Engineer: The target is a DUF6916 domain-containing protein from Pseudomonadota, with this sequence: MSLTLTQARAALDSGFVLDLTPPLTLWLREVNPVTGPGEAFSMIFHAPAEPALSQQTYRLRHETLGEQWLFLVPLSEGGEGAVYEALFNN

The starting minibinder is: MRRSRFESEEEREFYGKINSAIQRVAEESKETGKVDLELAEKLIRELVEEYGFSEEDVRRDIAGFIEALEEALR

In silico complex, binder last:
Amino acid sequence: MSLTLTQARAALDSGFVLDLTPPLTLWLREVNPVTGPGEAFSMIFHAPAEPALSQQTYRLRHETLGEQWLFLVPLSEGGEGAVYEALFNN
Amino acid sequence: MRRSRFESEEEREFYGKINSAIQRVAEESKETGKVDLELAEKLIRELVEEYGFSEEDVRRDIAGFIEALEEALR
Repeated sequence: MSLTLTQARAALDSGFVLDLTPPLTLWLREVNPVTGPGEAFSMIFHAPAEPALSQQTYRLRHETLGEQWLFLVPLSEGGEGAVYEALFNN
Repeated sequence: MRRSRFESEEEREFYGKINSAIQRVAEESKETGKVDLELAEKLIRELVEEYGFSEEDVRRDIAGFIEALEEALR
């Protein structure tokens, strides 16, 4: 079952862990509803600048949501650190 | 470095549909313990034929996911 807008909002300011060596935590900082039919929204994650993640699907683990496979797109803005977006079009 | 996000309706729709397809395949594959390649191919065809996305782009993004999912299920 796809992640819902309600679940995403409940996870604001929480960590999604990518099982690298060492593990990398992506912090969910924004959940933005998107205008359009159906339930569309974006999740904006902040992480350290290194390691830099490429645009692809990652397996993330969350303390209450469990395992989440998300297609992450790196954004070029955000000042310091790295910023990633996952778009949902359920 | 990429500079994209909500710059076009088509781009937004593409990434969202890709993510939704990935989540469905992952969920079904976990239930069976093996990658559901039939569902993946069905969803690829839907994205290309019904939504008009580039087959090359869709398959590139899904292939990476399939590889990672196969590793996770080993």

Analyst: Every structure and outcome here is a model's prediction, untested by experiment.

Engineer: What happens with I to F at position 22 and A to E at position 72 of the binder?

Analyst: The design is far less likely to bind, by the model, which cannot place it reliably. Originally, binder I22 rests against target T57 and F71, and binder A72 against target R59 and W69. Either larger side chain might crowd this patch, but their effects cannot be separated. Both are dropped.

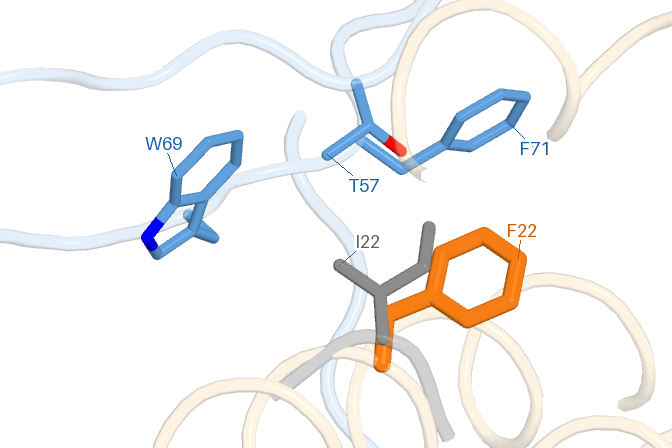
I to F at position 22 is shown near target T57, W69 and F71, with the old side chain gray, the new one orange and target residues blue. Each close-up shows one of several predicted models, with close polar atoms joined by dashes; some don't hold up in repeat predictions, and the text doesn't count them.

Engineer: How about R to P at position 2, in the binder's opening loop?

Analyst: Predicted binding is stronger than for the starting design. The arginine only grazes target P74, L75 and S76, whereas proline settles against S76. Proline restricts backbone motion, so it may steady the loop. This becomes the best design so far.

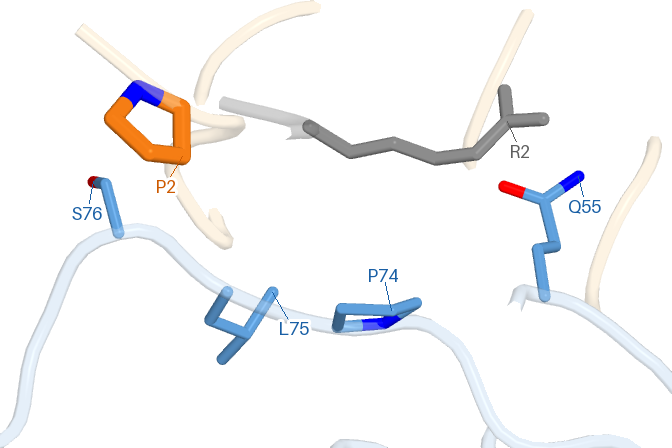
R to P at position 2 is shown with target Q55, P74, L75 and S76.

Engineer: Building on that, what does I to V at position 22, in helix 1, do?

Analyst: It strengthens predicted binding and is kept. Valine, one carbon smaller, still touches target T57 but leaves F71. Binder Q23 gains a hydrogen bond to the backbone of target W69, and the backbone of binder E13 gains one to target N89. The smaller side chain may let the helix seat more closely.

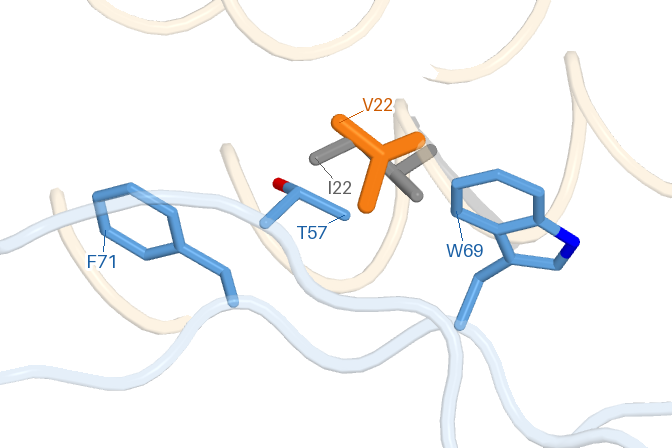
I to V at position 22 appears beside target T57, W69 and F71.

Engineer: And S to Q at position 20, on the same helix?

Analyst: The prediction is about level with the best design so far. Serine has no consistent partner here, and the longer glutamine only brushes target N89, apparently adding little. Serine stays.

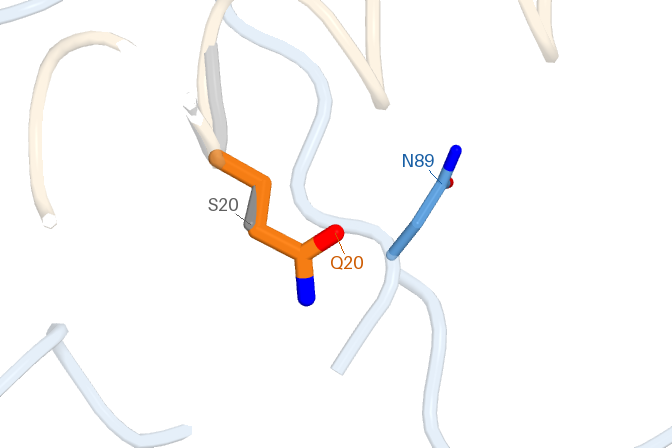
S to Q at position 20 is shown with target N89.

Engineer: Back in the loop, what about R to K at position 3?

Analyst: Predicted binding hardly changes, so arginine remains. Both residues lie against target V73 and form backbone-to-backbone hydrogen bonds with target P74 and S76, which need no particular side chain. Binder R12 loses its salt bridge to target E85 without evident cost.

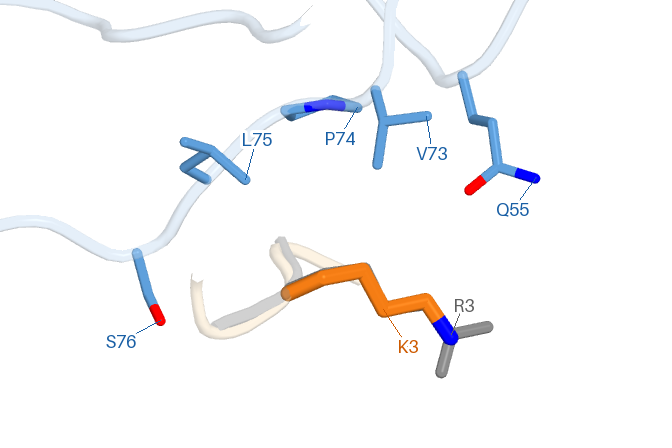
R to K at position 3 appears near target V73, P74, L75 and S76.

Engineer: How does R to K at position 5 compare?

Analyst: By the model, it is about as likely to bind as the best design so far. This loop arginine forms salt bridges with target E30 and E77 and leans on I44 and L75. Lysine keeps the charge but finds no lasting partner, and binder P2 and R3 lose contacts too. These interactions may therefore contribute little. The substitution is not kept.

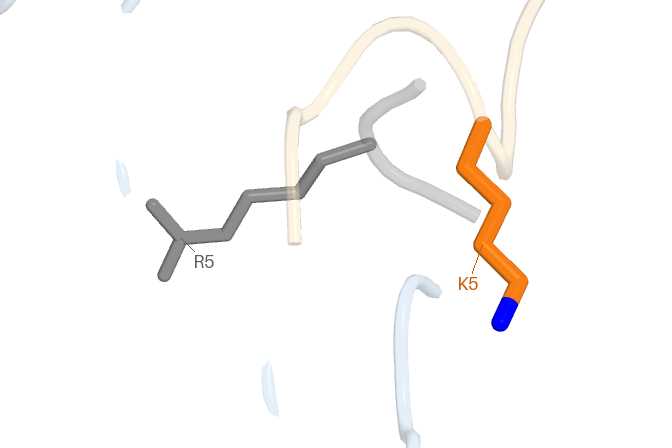
R to K at position 5 is shown with the old binder overlaid on the new pose.

Engineer: What comes of E to F at position 13 together with Q to V at position 23, both in helix 1?

Analyst: Predicted binding is far weaker, and neither is kept. Binder F13 touches target N89, replacing a backbone hydrogen bond. Valine still meets target S2, but its nonpolar side chain cannot make glutamine's hydrogen bonds to S2 and the target W69 backbone. A new bond from binder S20 to the target N89 backbone apparently does not compensate. Losing glutamine is a plausible cause, though this pair cannot establish it.

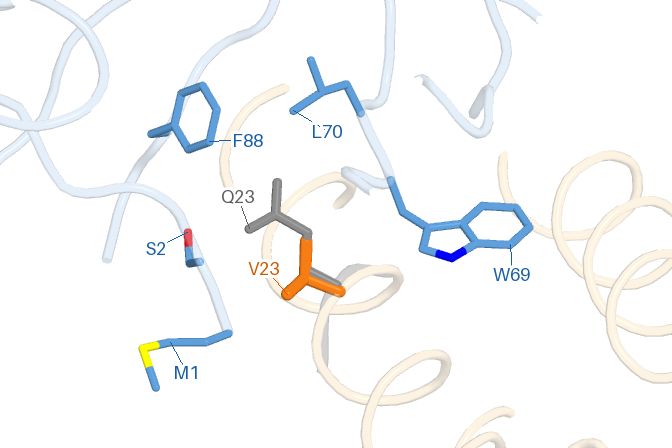
Q to V at position 23 is shown among target M1, S2, W69, L70 and F88.

Engineer: What about R to Q at position 3?

Analyst: The model finds little difference in the likelihood of binding. Glutamine gives up the loop's contacts with target V73, P74 and S76, while the backbone of binder R12 gains a hydrogen bond to target N89. The loop again seems tolerant, and arginine stays.

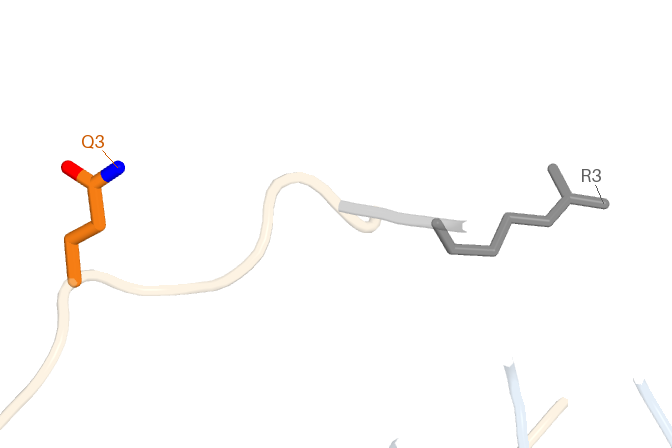
R to Q at position 3 is shown with the old binder superimposed on the new pose.

Engineer: And N to R at position 19, in the middle of helix 1?

Analyst: Binding becomes far less likely, by the model, and no dependable bound arrangement emerges. Asparagine rests on target F71 and hydrogen bonds to the backbone of F71 and L87. Its short amide can both donate and accept hydrogen bonds, whereas arginine only donates and is probably too long for this spot. Asparagine is retained.

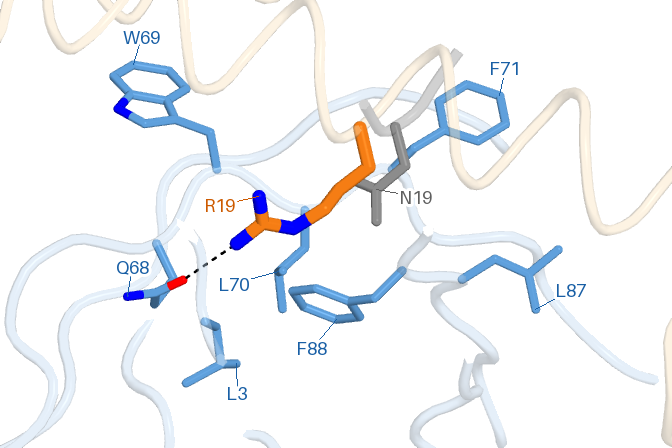
N to R at position 19 appears among target W69, L70, F71, L87 and F88.

Engineer: Suppose E to S at position 7 is paired with G to A at position 16?

Analyst: Predicted binding is essentially unchanged. Neither residue at loop position 7 holds onto the target. In helix 1, glycine only skims target L87 and N89, while alanine's methyl group reaches L87. Meanwhile, binder E13 loses its backbone bond to target N89. Neither substitution goes forward.

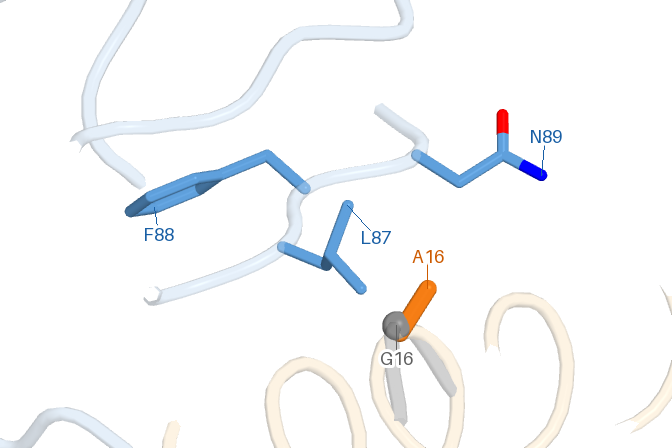
G to A at position 16 is shown with target L87, F88 and N89.

Engineer: What does R to L at position 12, early in helix 1, do?

Analyst: It weakens predicted binding, so arginine stays. Arginine pairs with the negative charge of target E85 and lies along L87. Leucine instead contacts target V34, A40 and N89, and binder F6 gains contact with target V34 and L87. The new hydrophobic contacts seem a poor exchange for arginine's combination of charge and reach.

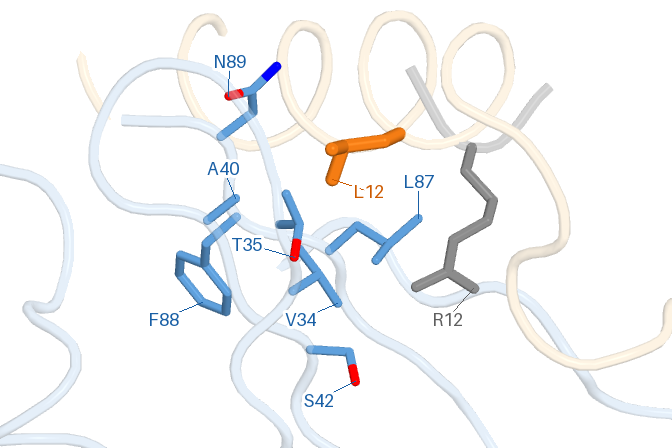
R to L at position 12 appears near target V34, A40, L87 and N89.

Engineer: How about R to Y at position 3 with K to R at position 30?

Analyst: The design roughly matches the best so far in predicted binding. Tyrosine rests on target L75 in place of arginine's loop contacts, and binder R30, in helix 1, lacks lysine's salt bridge to target E67. Binder P2 and R5 also lose contacts, while binder Y15 gains one with target Q55. With no net benefit, both substitutions are left behind.

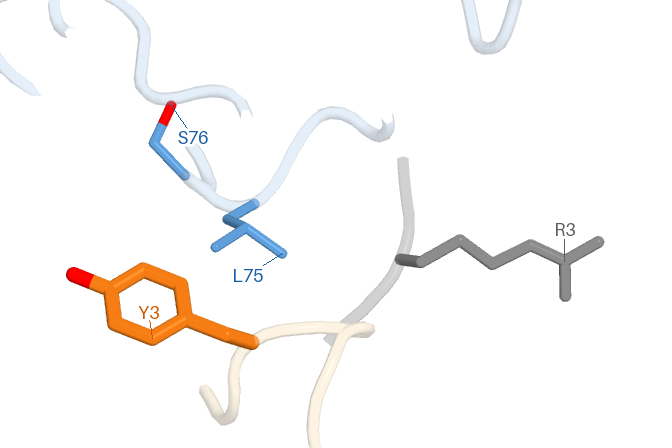
R to Y at position 3 is shown near target L75 and S76, with the old binder overlaid on the new pose.

Engineer: What happens with N to S at position 19?

Analyst: Predicted binding is much weaker. Serine keeps the hydrogen bond to the target L87 backbone but neither bonds to nor rests on F71. Binder Q23 also loses its bond to target W69, and binder R12 its salt bridge. Serine is probably too short to span the target strands. Together with the arginine result, this suggests a specific fit for asparagine, which remains.

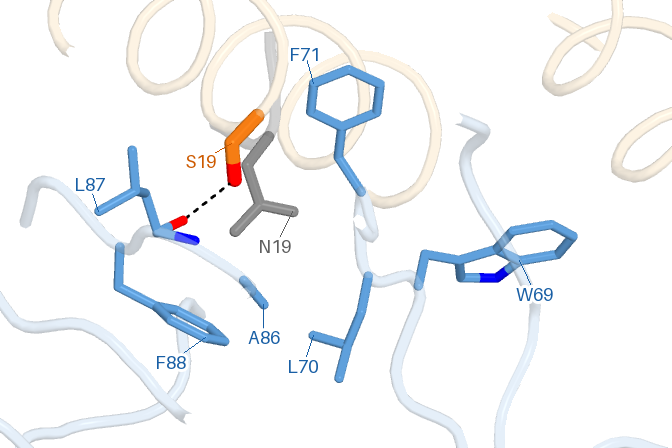
N to S at position 19 is shown among target W69, F71, L87 and F88.

Engineer: And E to R at position 13 with Y to F at position 15?

Analyst: Binding is about equally likely, by the model. Phenylalanine covers target F71, V73 and L87 just as tyrosine does, suggesting the hydroxyl is dispensable. Binder R13 has only a glancing contact with target N89, replacing the backbone hydrogen bond. Neither substitution is adopted.

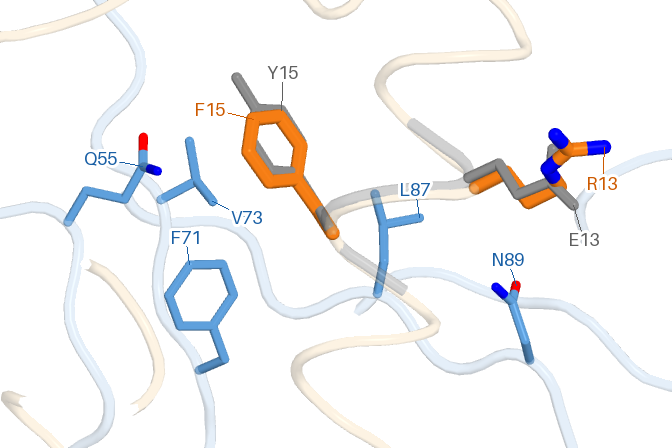
Y to F at position 15 and E to R at position 13 appear with target Q55, F71, V73, L87 and N89.

Engineer: What about Q to N at position 23?

Analyst: That leaves predicted binding far weaker. Asparagine still bonds to the target W69 backbone but no longer to S2. Elsewhere, binder P2 leaves target L75, and binder E13 loses its bond to target N89. Since the amide is preserved on a shorter side chain, reach appears to matter. Glutamine stays.

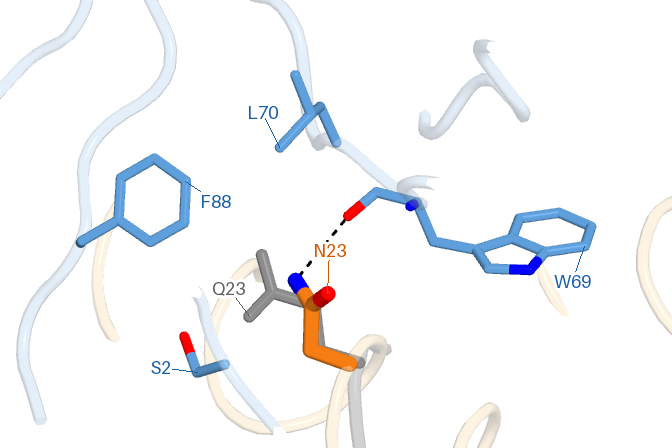
Q to N at position 23 is shown with target S2, W69, L70 and F88.

Engineer: How do Y to A at position 15 and A to V at position 26, both in helix 1, fare?

Analyst: The design is more likely to bind, by the model, and becomes the best so far. Binder A15 keeps contact with target F71 but gives up V73 and L87. Binder V26 meets target W69, as alanine does, but offers the ring more nonpolar surface. Binder V22 now also reaches W69, and binder Q23 reaches target F88, while binder P2, R5 and E13 lose contacts. The helix may settle toward W69, though neither substitution can be credited alone.

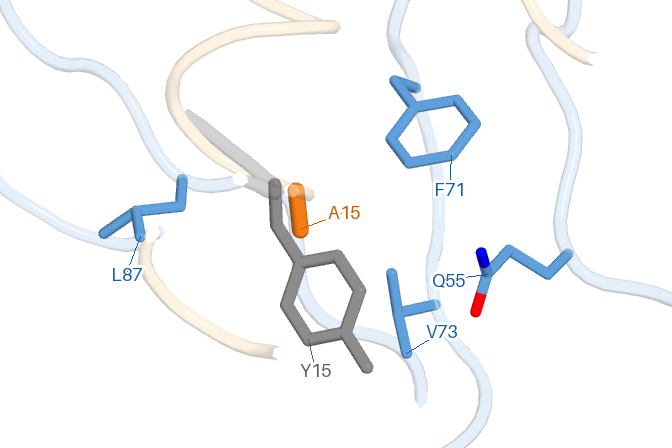
Y to A at position 15 appears beside target Q55, F71, V73 and L87.

Engineer: From there, what about F to Y at position 6 with V to M at position 22?

Analyst: Predicted binding falls sharply, and both are discarded. In the loop, tyrosine keeps phenylalanine's contact with target V73 and adds a hydrogen bond to E85. Methionine stays on target T57 but trades W69 for F71, and binder Q23 loses contact with target F88. Crowding at position 22 would fit the earlier isoleucine and phenylalanine designs, but the tyrosine could also contribute.

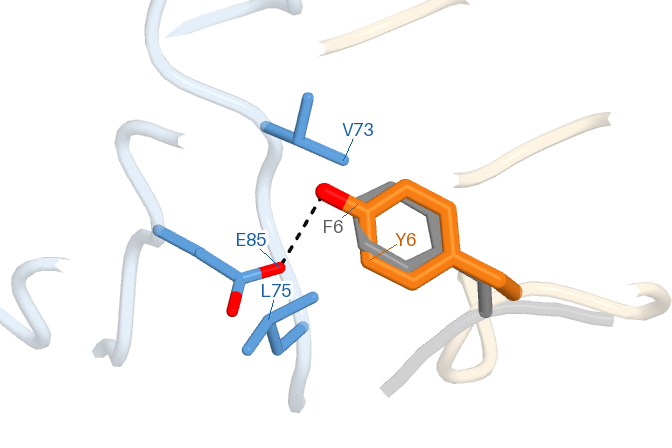
F to Y at position 6 is shown with target V73, L75 and E85.

Engineer: Which design is best overall?

Analyst: The one combining R to P at position 2, Y to A at position 15, I to V at position 22 and A to V at position 26. Its predicted binding is far stronger than the starting design's, and its interface is modelled with confidence.

Its sequence is: MPRSRFESEEEREFAGKINSAVQRVVEESKETGKVDLELAEKLIRELVEEYGFSEEDVRRDIAGFIEALEEALR

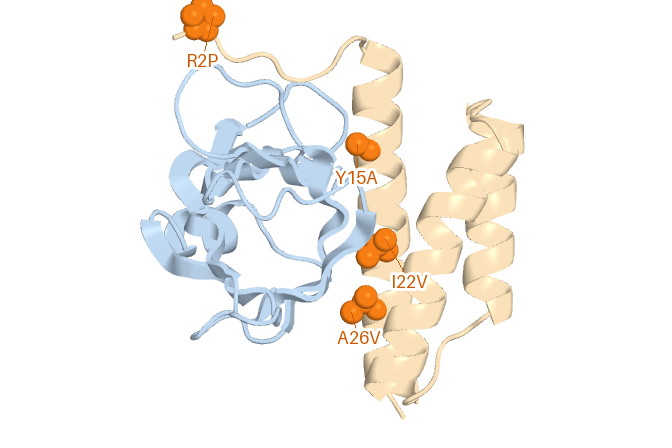
The whole complex shows the target in pale blue and the binder in pale orange, with side chains that differ from the start as orange spheres.

Engineer: What does this target want from a binder?

Analyst: The predictions favor a helix that hydrogen bonds to the backbone of the target's strands. Binder position 19 needs asparagine, linking target F71 and L87, and position 23 needs glutamine, bonding to target W69 while reaching S2 and F88. Arginine is preferred to leucine at binder position 12, beside target E85 and L87.

Around these, the model favors nonpolar cover for the target's aromatic rings. Binder V22 and V26 meet target W69, along with F65, A68, L69 and A72 from binder helix 3, while binder A15 and I18 meet target F71. Valine at position 22 has support on its own, whereas A15 and V26 are supported only as a pair.

The predictions argue against changing the length or chemistry of the amides at binder positions 19 and 23, and probably against side chains larger than valine at 22. Proline helps at position 2, but the loop contacts at positions 3 and 5 can be lost with little change in predicted binding.